# A nanobody meets the helices of a DUF465 protein

The target is a DUF465 domain-containing protein from Pseudomonadota.

Target sequence: MQTEHLDHALEQEFAGHGQTIHNLKVSDPAFKSLLELNHQIWREIHNIENGVTAASDDYLTALRKQRLSILDDVARHISAAEQ

Starting nanobody, numbered sequentially along the chain: QVQLVESGGGLVQAGGSLRLSCAASGRTYDIRSVGWFRQAQGKEREFVATIEWLRGSTYYTNSVKGRFTISRDDATNTVYLQMNSLKPEDTAIYYCAAKRWNNNSLSYSASNYAYWGQGTQVTVSS

This is the structural model for those sequences.
């Protein structure tokens, strides 16, 4: 059994769109890469918040802004697929 | 995905200064770092300086330390290379390059940079 990365914030941000996200992830390599980037940034934010990684407040703020830009792009993909 | 456009090159006398710009557009959230490389006539492209996109940490090759300063403007997604005390051996085509966020290599080898500008000529006369 594989311990999987969980994109917890996608579940919270896009409740009700799980089927679309699944379909896009398996059919669109660019979308899959975008989700992987989101998970990487989400994990770094959590590591800083939980004290596993030291970072300045400014860096954490920058990571959060970067992740919001990624989530906006995810939303655009979902909206396009559901038209 | 990411486009980089350099500007600011030109002809300058030895001892002079020049400021290069690198404007990033597109999916700029995929940028981990931006670096400057240079290639003199008949030579291989060499690393000059880099700045981490979010942390702002900088690193310079030894021959430019104390003379060159790399910086970033968040508002415009533009990276600058301020070049002071220029020498004839600084003459080269200067390239801006970006490393993707998923590239965790600590190497400054050109092969680690996924996005490249077209270059801007810097000529330092004696």
């Amino acid at each position: 059994m594989q311990t999987e990365h969980l994109d917890h914030a996608l579940e919270q941000e896009f409740a009700g769109h799980g089927q679309t996200i699944h379909n896009l992830k398996v059919s669109d390599p660019a979308f899959k890469s975008l989700l992987e980037l989101n998970h990487q940034i989400w994990r770094e934010i959590h590591n800083i918040e939980n004290g596993v990684t030291a970072a300045s407040d400014d860096y954490l703020t920058a990571l959060r802004k970067q992740r919001l830009s990624i989530l906006d792009d995810v939303a655009r993909h979902i909206s396009a697929a559901e038209q | 995905q990411v486009q980089l456009v350099e500007s600011g090159g030109g002809l300058v006398q030895a001892g002079g200064s020049l400021r290069l710009s690198c404007a990033a557009s597109g999916r700029t959230y995929d940028i981990r770092s931006v670096g400057w490389f240079r290639q003199a006539q008949g030579k291989e492209r060499e690393f000059v300086a880099t700045i981490e996109w979010l942390r702002g940490s900088t690193y310079y090759t030894n021959s430019v330390k104390g003379r060159f300063t790399i910086s970033r403007d968040d508002a415009t997604n533009t990276v600058y290379l301020q070049m002071n005390s220029l020498k004839p051996e600084d003459t080269a085509i200067y390239y801006c390059a970006a490393k993707r966020w998923n590239n965790n290599s600590l190497s400054y080898s050109a092969s680690n940079y996924a996005y490249w500008g077209q270059g801007t000529q810097v000529t330092v006369s004696s």

Nothing here is measured: every structure and outcome is a computer prediction.

## The CDR3 and CDR2 contacts

Q: Does mutating the nanobody's Trp101 to Val make a stronger or weaker candidate than the reference, our best design so far?

A: Weaker, the model predicts, so the starting design remains the reference. Trp101, in CDR3, rests against the target's Leu37, Ile41 and Leu63. With valine, no reliable binding position emerges, probably because so short a side chain cannot cover this hydrophobic patch.

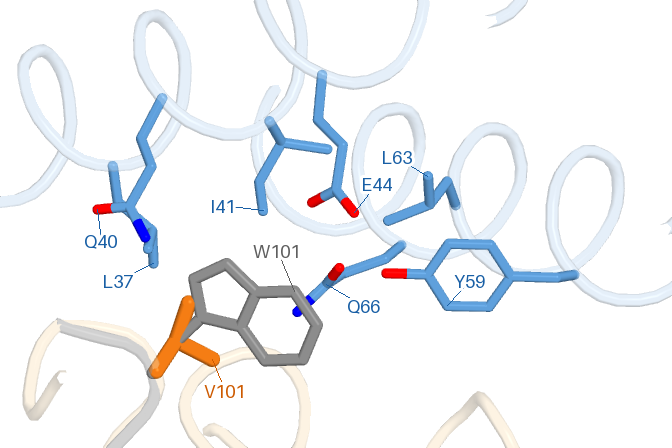
Trp101 to Val near target Leu37, Ile41 and Leu63, with the old side chain gray, the new one orange and target residues blue. Dashes in these pictures mark polar contacts in a single prediction; some don't hold up in repeat predictions, and the text doesn't count them.

Q: Does Arg55 to Lys, in CDR2, compromise predicted binding?

A: No, it roughly matches the reference, which stays. Arginine forms a salt bridge with the target's Glu44 and lies against its Tyr59. Lysine keeps only the Tyr59 contact, while the nanobody's Asp30 settles against target Leu37. A long, flexible, positive side chain seems sufficient even without the bridge.

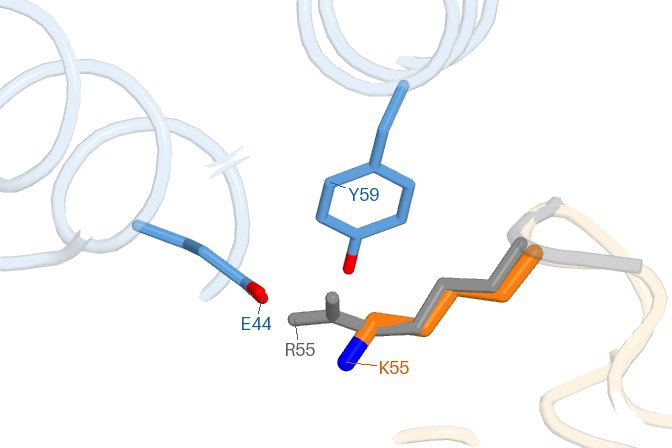
Arg55 to Lys beside target Glu44 and Tyr59.

## Around the target's Leu37, Asp73 and Glu44

Q: In the model, does Tyr29 to Phe tighten or loosen the complex?

A: It loosens it greatly. Tyr29, in CDR1, nestles among the target's Leu34, Leu37, Ser69, Ile70 and Asp73, hydrogen-bonding to Asp73 and, through its backbone, to target Gln66. Phenylalanine lacks only the hydroxyl, yet the nanobody's placement becomes uncertain. That points to the bond with Asp73 as an anchor.

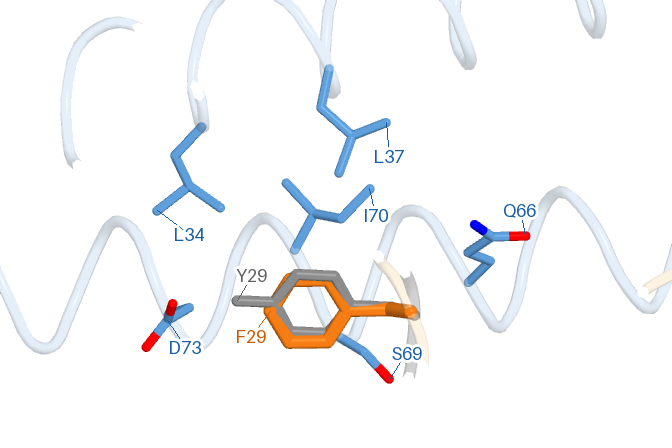
Tyr29 to Phe among target Leu34, Leu37, Ile70 and Asp73.

Q: I only have budget for predicted gains in binding. Does Arg55 to Trp qualify?

A: It doesn't; predicted binding drops sharply, and the model cannot settle on a complex. Tryptophan offers no charge to the target's Glu44, and its rigid rings may fit poorly where arginine or lysine can bend alongside target Tyr59.

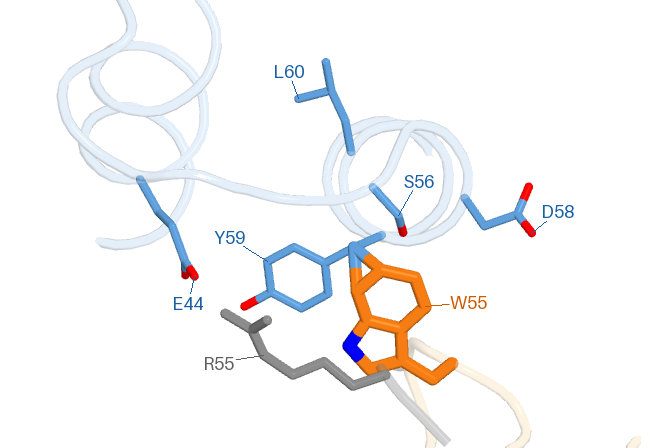
Arg55 to Trp near target Glu44, Asp58 and Tyr59.

Q: Is Asp30 to Thr with Asn102 to Ser worth synthesizing for tighter binding?

A: No, it is predicted to bind worse. In the reference, Asp30 in CDR1 grazes the target's Leu37, and Asn102 in CDR3 brushes its Gln40. The candidate has no dependable docked position. Such light contacts don't explain the loss, and neither mutation can be singled out.

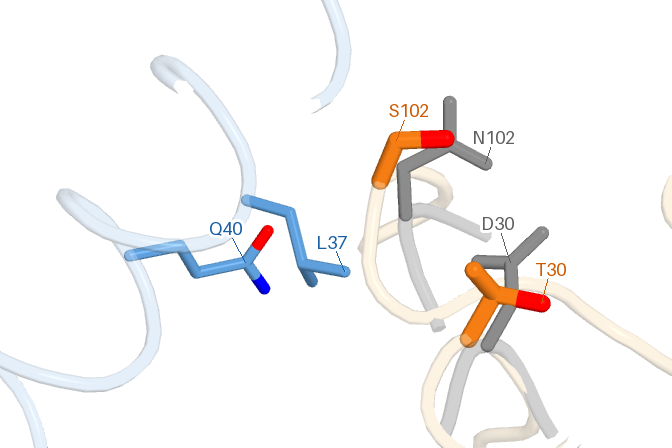
Asp30 to Thr and Asn102 to Ser, with target Leu37 and Gln40.

Q: Is Tyr29 to His predicted to be better, worse or the same as the reference?

A: Much worse, with no trustworthy arrangement of the two proteins. Histidine can donate a hydrogen bond, but it is shorter and more polar than tyrosine. It probably cannot reach the target's Asp73 while also filling the space by Leu34, Leu37 and Ile70.

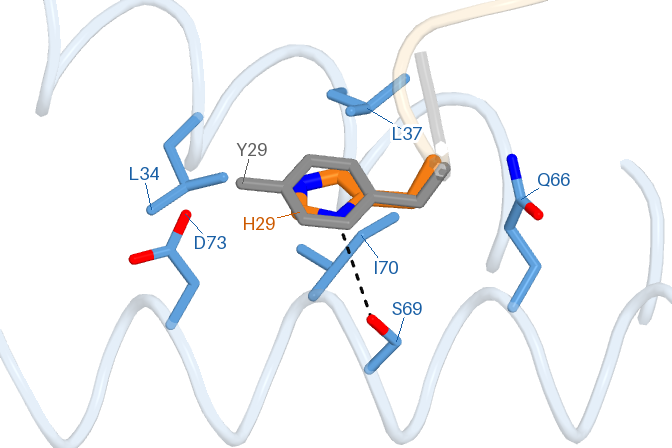
Tyr29 to His among target Leu34, Leu37, Ile70 and Asp73.

Q: Would Tyr29 to Leu with Trp101 to Lys make a stronger or weaker candidate?

A: Far weaker, by prediction, and the model finds no convincing fit. Leucine has no hydroxyl for the target's Asp73, and lysine brings a charge to the greasy patch of target Leu37, Ile41 and Leu63. Either could be damaging, since both positions have already proved sensitive alone.

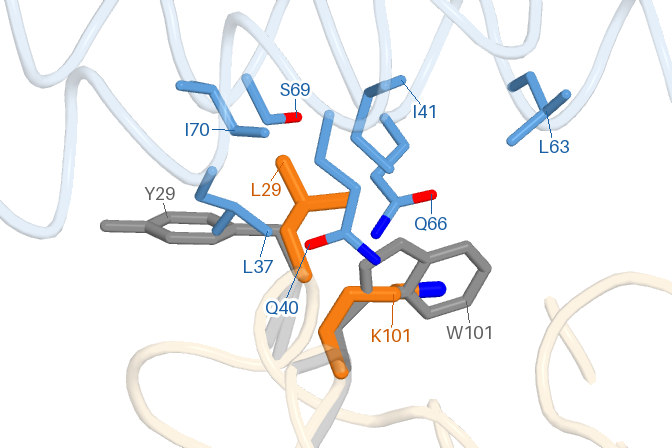
Tyr29 to Leu and Trp101 to Lys, overlaid on the reference's pose near target Leu37, Ile41, Leu63 and Ile70.

## The rim of the interface and its neighbors

Q: Does Arg27 to His, in CDR1, compromise modelled binding?

A: No, it about equals the reference, which we keep. Arginine's salt bridge to the target's Asp73 gives way to a glancing touch. The same aspartate hydrogen-bonds to the nanobody's Tyr29, and that partnership appears to matter much more.

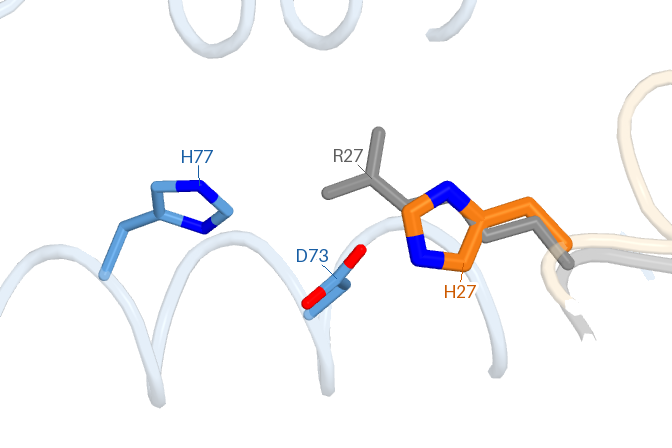
Arg27 to His beside target Asp73 and His77.

Q: Does Asp30 to Val tighten or loosen the modelled complex?

A: Neither; it is about as tight, and the reference stands. Valine only skims the target's Leu37, as aspartate does. Meanwhile the nanobody's Trp101 trades contact with target Ile41 for Glu36. Hydrophobic character alone apparently adds little at position 30.

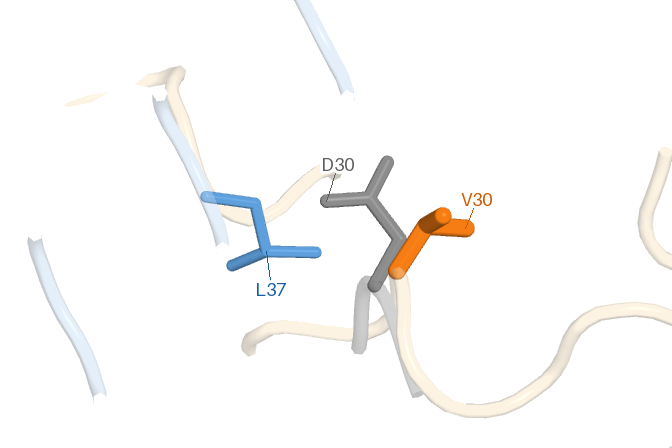
Asp30 to Val next to target Leu37.

Q: On a budget reserved for predicted improvements, does Arg27 to His with Leu54 to Val qualify?

A: It doesn't; expected binding goes down, and the docking becomes unreliable. Leu54, in CDR2, sits against the target's Tyr59, Ala62 and Leu63. Because His27 is tolerated alone, suspicion falls on valine, which branches close to the backbone and has less reach. The two mutations could also hurt only in combination.

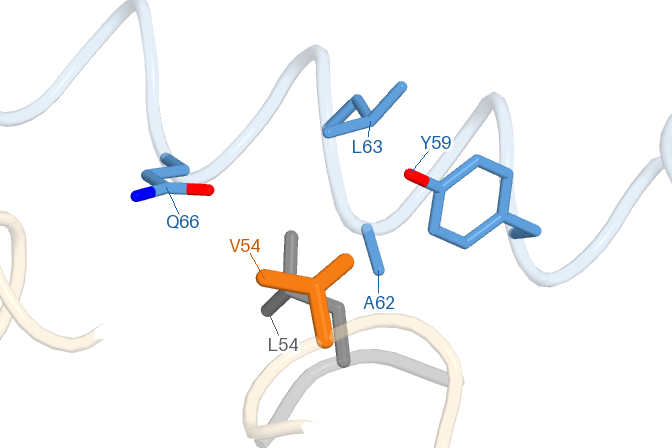
Leu54 to Val near target Tyr59, Ala62, Leu63 and Gln66.

Q: If I want tighter binding, is Arg32 to Tyr worth making?

A: Yes, likely so: predicted binding improves, and this candidate becomes the reference. Arg32, in CDR1, only brushes the target's Gln40, and tyrosine makes no lasting contact with the target. Its own contacts therefore don't explain the gain; an indirect effect on the neighboring loops is possible.

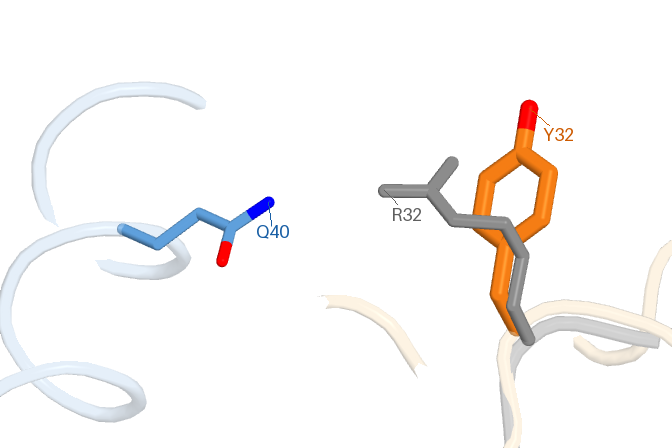
Arg32 to Tyr, with target Gln40.

## The surface around the target's Tyr59 and Gln66

Q: Is Leu54 to Pro with Asn104 to Pro better, worse or the same in the model?

A: Far worse, with no clear binding position. Leu54 leans on the target's Tyr59, Ala62 and Leu63, whereas Asn104, in CDR3, has no persistent partner on the target. Proline restricts the backbone and removes its amide hydrogen, so either mutation might distort its loop.

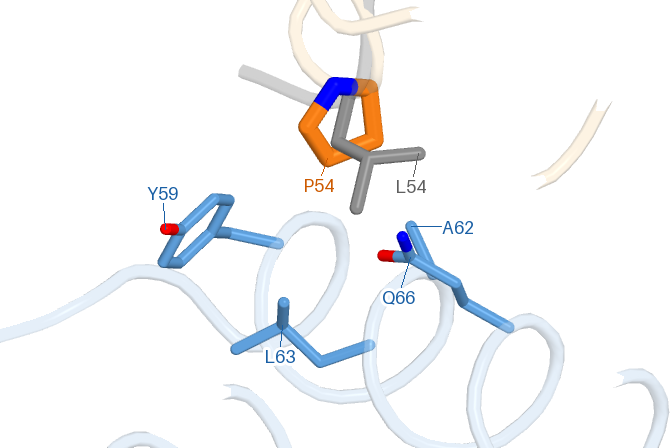
Leu54 to Pro near target Tyr59, Ala62, Leu63 and Gln66.

Q: Would Trp101 to Met be a stronger or weaker candidate?

A: Much weaker, the prediction says. In the current reference, Trp101 contacts the target's Leu37, Gln40, Ile41, Leu63 and Gln66, and its backbone hydrogen-bonds to Gln40. Methionine is long and hydrophobic, yet yields no credible complex. Taken with valine, this suggests the site needs tryptophan's broad, flat surface.

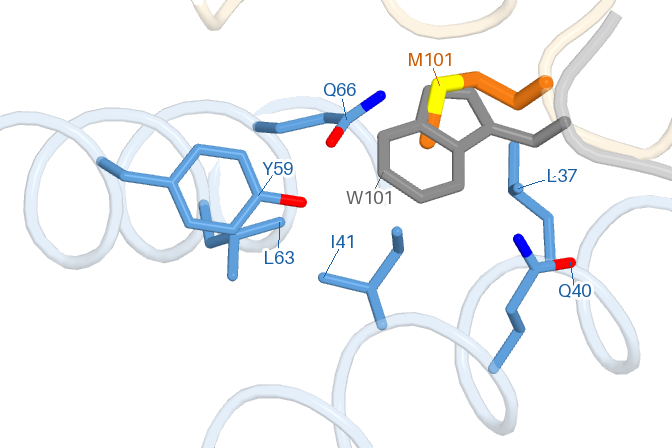
Trp101 to Met among target Leu37, Gln40, Ile41, Leu63 and Gln66.

Q: Does Leu54 to Asn with Ser109 to Asp compromise predicted binding?

A: No, it's an improvement, and both mutations join Tyr32 in the reference. Asparagine keeps leucine's contacts with the target's Tyr59 and Ala62, gives up Leu63 and adds a hydrogen bond to Gln66. Its amide is close to leucine in shape, which may let it fit while serving a polar neighbor. Position 109, in CDR3, has no steady contact before or after, but the credit cannot be divided.

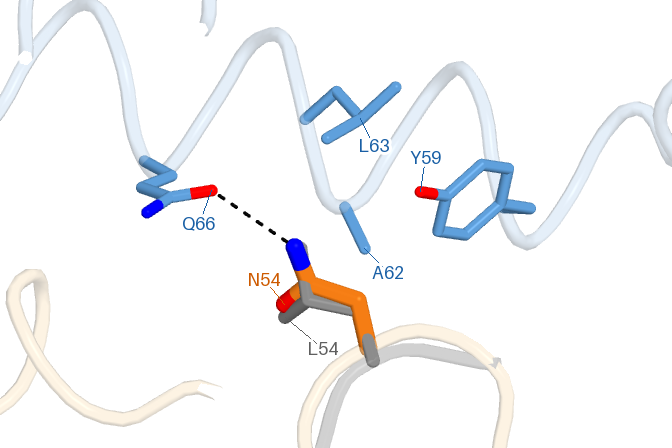
Leu54 to Asn beside target Tyr59, Ala62, Leu63 and Gln66.

## Where the three loops meet the helices

Q: In the model, does Asp30 to Tyr with Asn102 to Ser tighten or loosen the complex?

A: It tightens it, and both mutations enter the reference. Tyr30 rests properly against the target's Leu37, which aspartate only grazes. Ser102 lightly touches target Gln40, where Asn102 had ceased to make steady contact, and the nanobody's Trp101 lets go of target Gln66. A ring covering Leu37 is a plausible cause, but it isn't isolated: Ser102 also appears in the unsuccessful Thr30 candidate, though on a different reference.

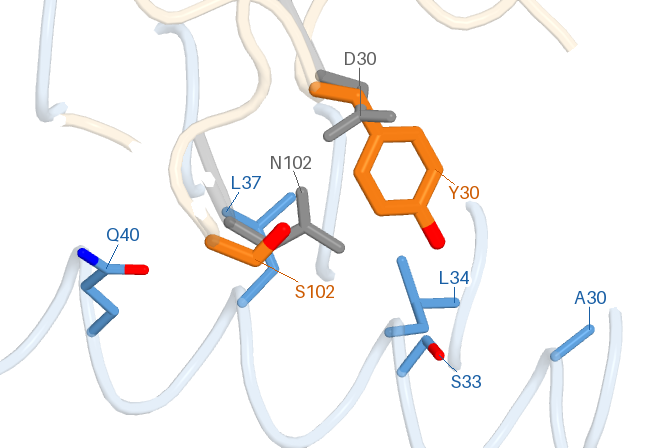
Asp30 to Tyr and Asn102 to Ser near target Ser33, Leu34, Leu37 and Gln40.

Q: I can only pay for predicted gains. Does Tyr29 to Gly with Trp101 to Arg qualify?

A: It doesn't; modelled binding falls steeply, leaving the nanobody without a well-defined position. Glycine removes the side chain that meets the target's Ile70 and Asp73, and arginine brings charge to its Ile41 and Leu63. The gains elsewhere apparently cannot make up for losing both rings.

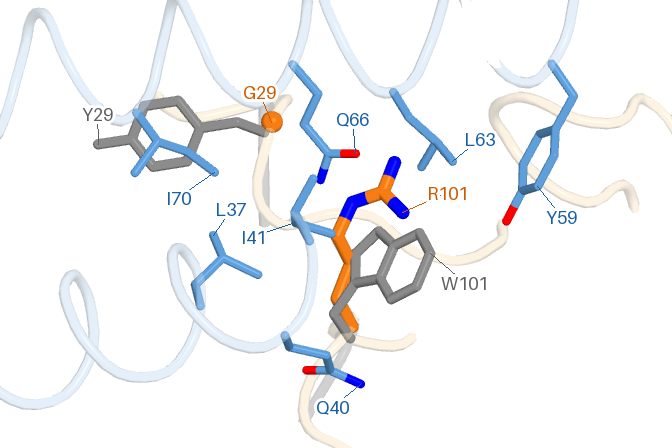
Tyr29 to Gly and Trp101 to Arg, overlaid on the reference's pose near target Leu37, Ile41, Leu63 and Ile70.

Q: Is Arg55 to Tyr with Arg100 to Asn worth synthesizing for tighter binding?

A: No, it is expected to bind far worse, and its placement is doubtful. Tyrosine cannot replace Arg55's salt bridge to the target's Glu44, echoing the tryptophan result. Arg100, in CDR3, has no regular target contact, but it may support its loop and could share the blame.

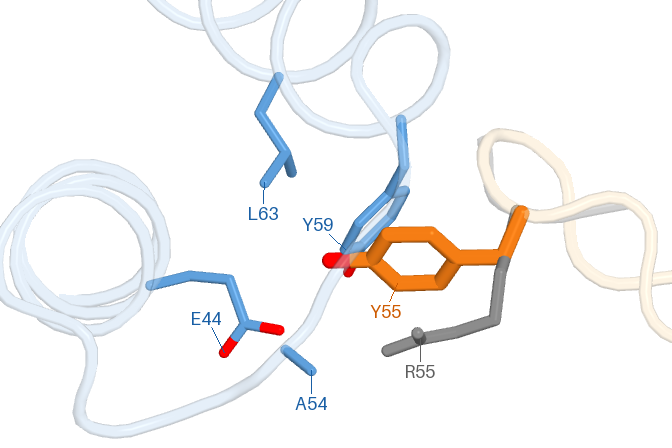
Arg55 to Tyr, overlaid on the reference's pose near target Glu44, Tyr59 and Leu63.

Q: Is Tyr30 to Leu with Asn54 to Gln predicted to be better, worse or the same?

A: Worse. Leu30 just skims the target's Leu37. Gln54 keeps asparagine's contacts, adds packing against target Gln66 and hydrogen-bonds to the backbone of target Ala62, while the nanobody's Trp101 regains Gln66. More contacts need not mean a better design. Losing the ring at position 30 may outweigh them, though glutamine's extra flexibility could also carry a cost.

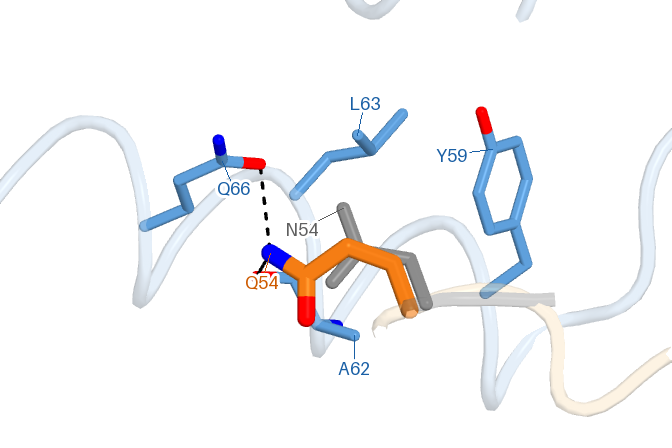
Asn54 to Gln beside target Tyr59, Ala62, Leu63 and Gln66.

Q: Would Tyr29 to Leu with Arg55 to Gln make a stronger or weaker candidate?

A: Far weaker in the model, which cannot place it with any certainty. Leucine lacks tyrosine's ring and its hydrogen bond to the target's Asp73, and glutamine lacks the charge that complements target Glu44. Position 29 could explain the loss by itself, so this says little about Gln55.

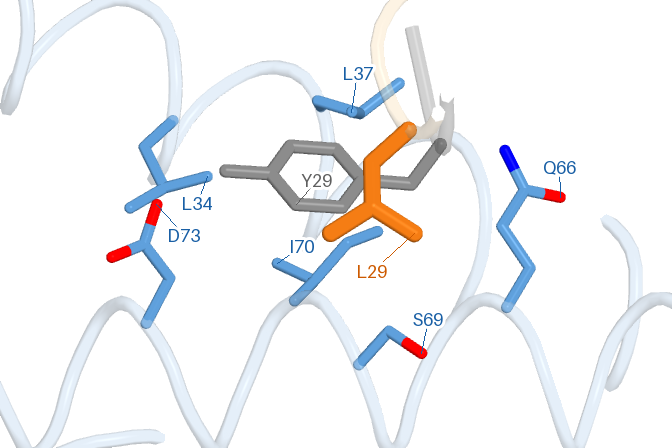
Tyr29 to Leu, overlaid on the reference's pose among target Leu34, Leu37, Ile70 and Asp73.

## What this target wants

The best design carries Asp30 to Tyr, Arg32 to Tyr, Leu54 to Asn, Asn102 to Ser and Ser109 to Asp. It is predicted to bind far better than the starting nanobody, with a confidently modelled interface.

Final sequence: QVQLVESGGGLVQAGGSLRLSCAASGRTYYIYSVGWFRQAQGKEREFVATIEWNRGSTYYTNSVKGRFTISRDDATNTVYLQMNSLKPEDTAIYYCAAKRWSNNSLSYDASNYAYWGQGTQVTVSS

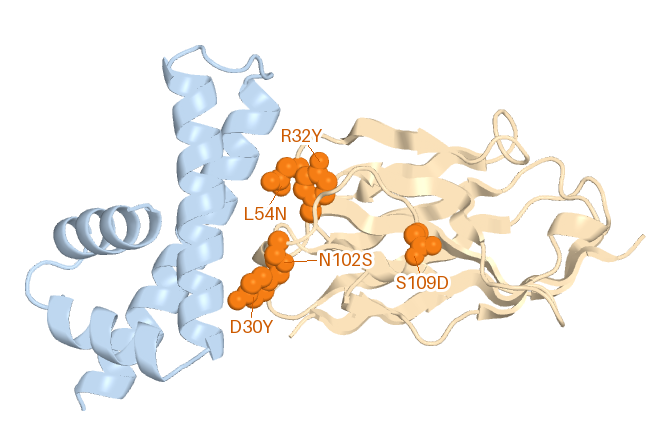
The whole final complex, with the target pale blue, the nanobody pale orange and side chains that differ from the start as orange spheres.

The predictions favor two aromatic anchors on the nanobody. Tyr29 supplies a ring for the target's Leu34, Leu37 and Ile70 and a hydroxyl for its Asp73. Trp101 spreads across target Leu37, Gln40, Ile41 and Leu63. Every candidate replacing either fares worse, even with a substitute as close as Phe29.

In CDR2, they favor a long, positive side chain at position 55, arginine or lysine, by the target's Glu44 and Tyr59. Asn54, bonding to target Gln66, and Tyr30, covering target Leu37, are also favored, though each arrives with a second mutation. Tyr32 helps without steady contact, and Arg27's salt bridge looks dispensable.

The model argues against shrinking either anchor or putting a ring at position 55. More tentatively, since the evidence comes from paired mutations, it discourages charge at position 101, valine at 54, and prolines at 54 and 104.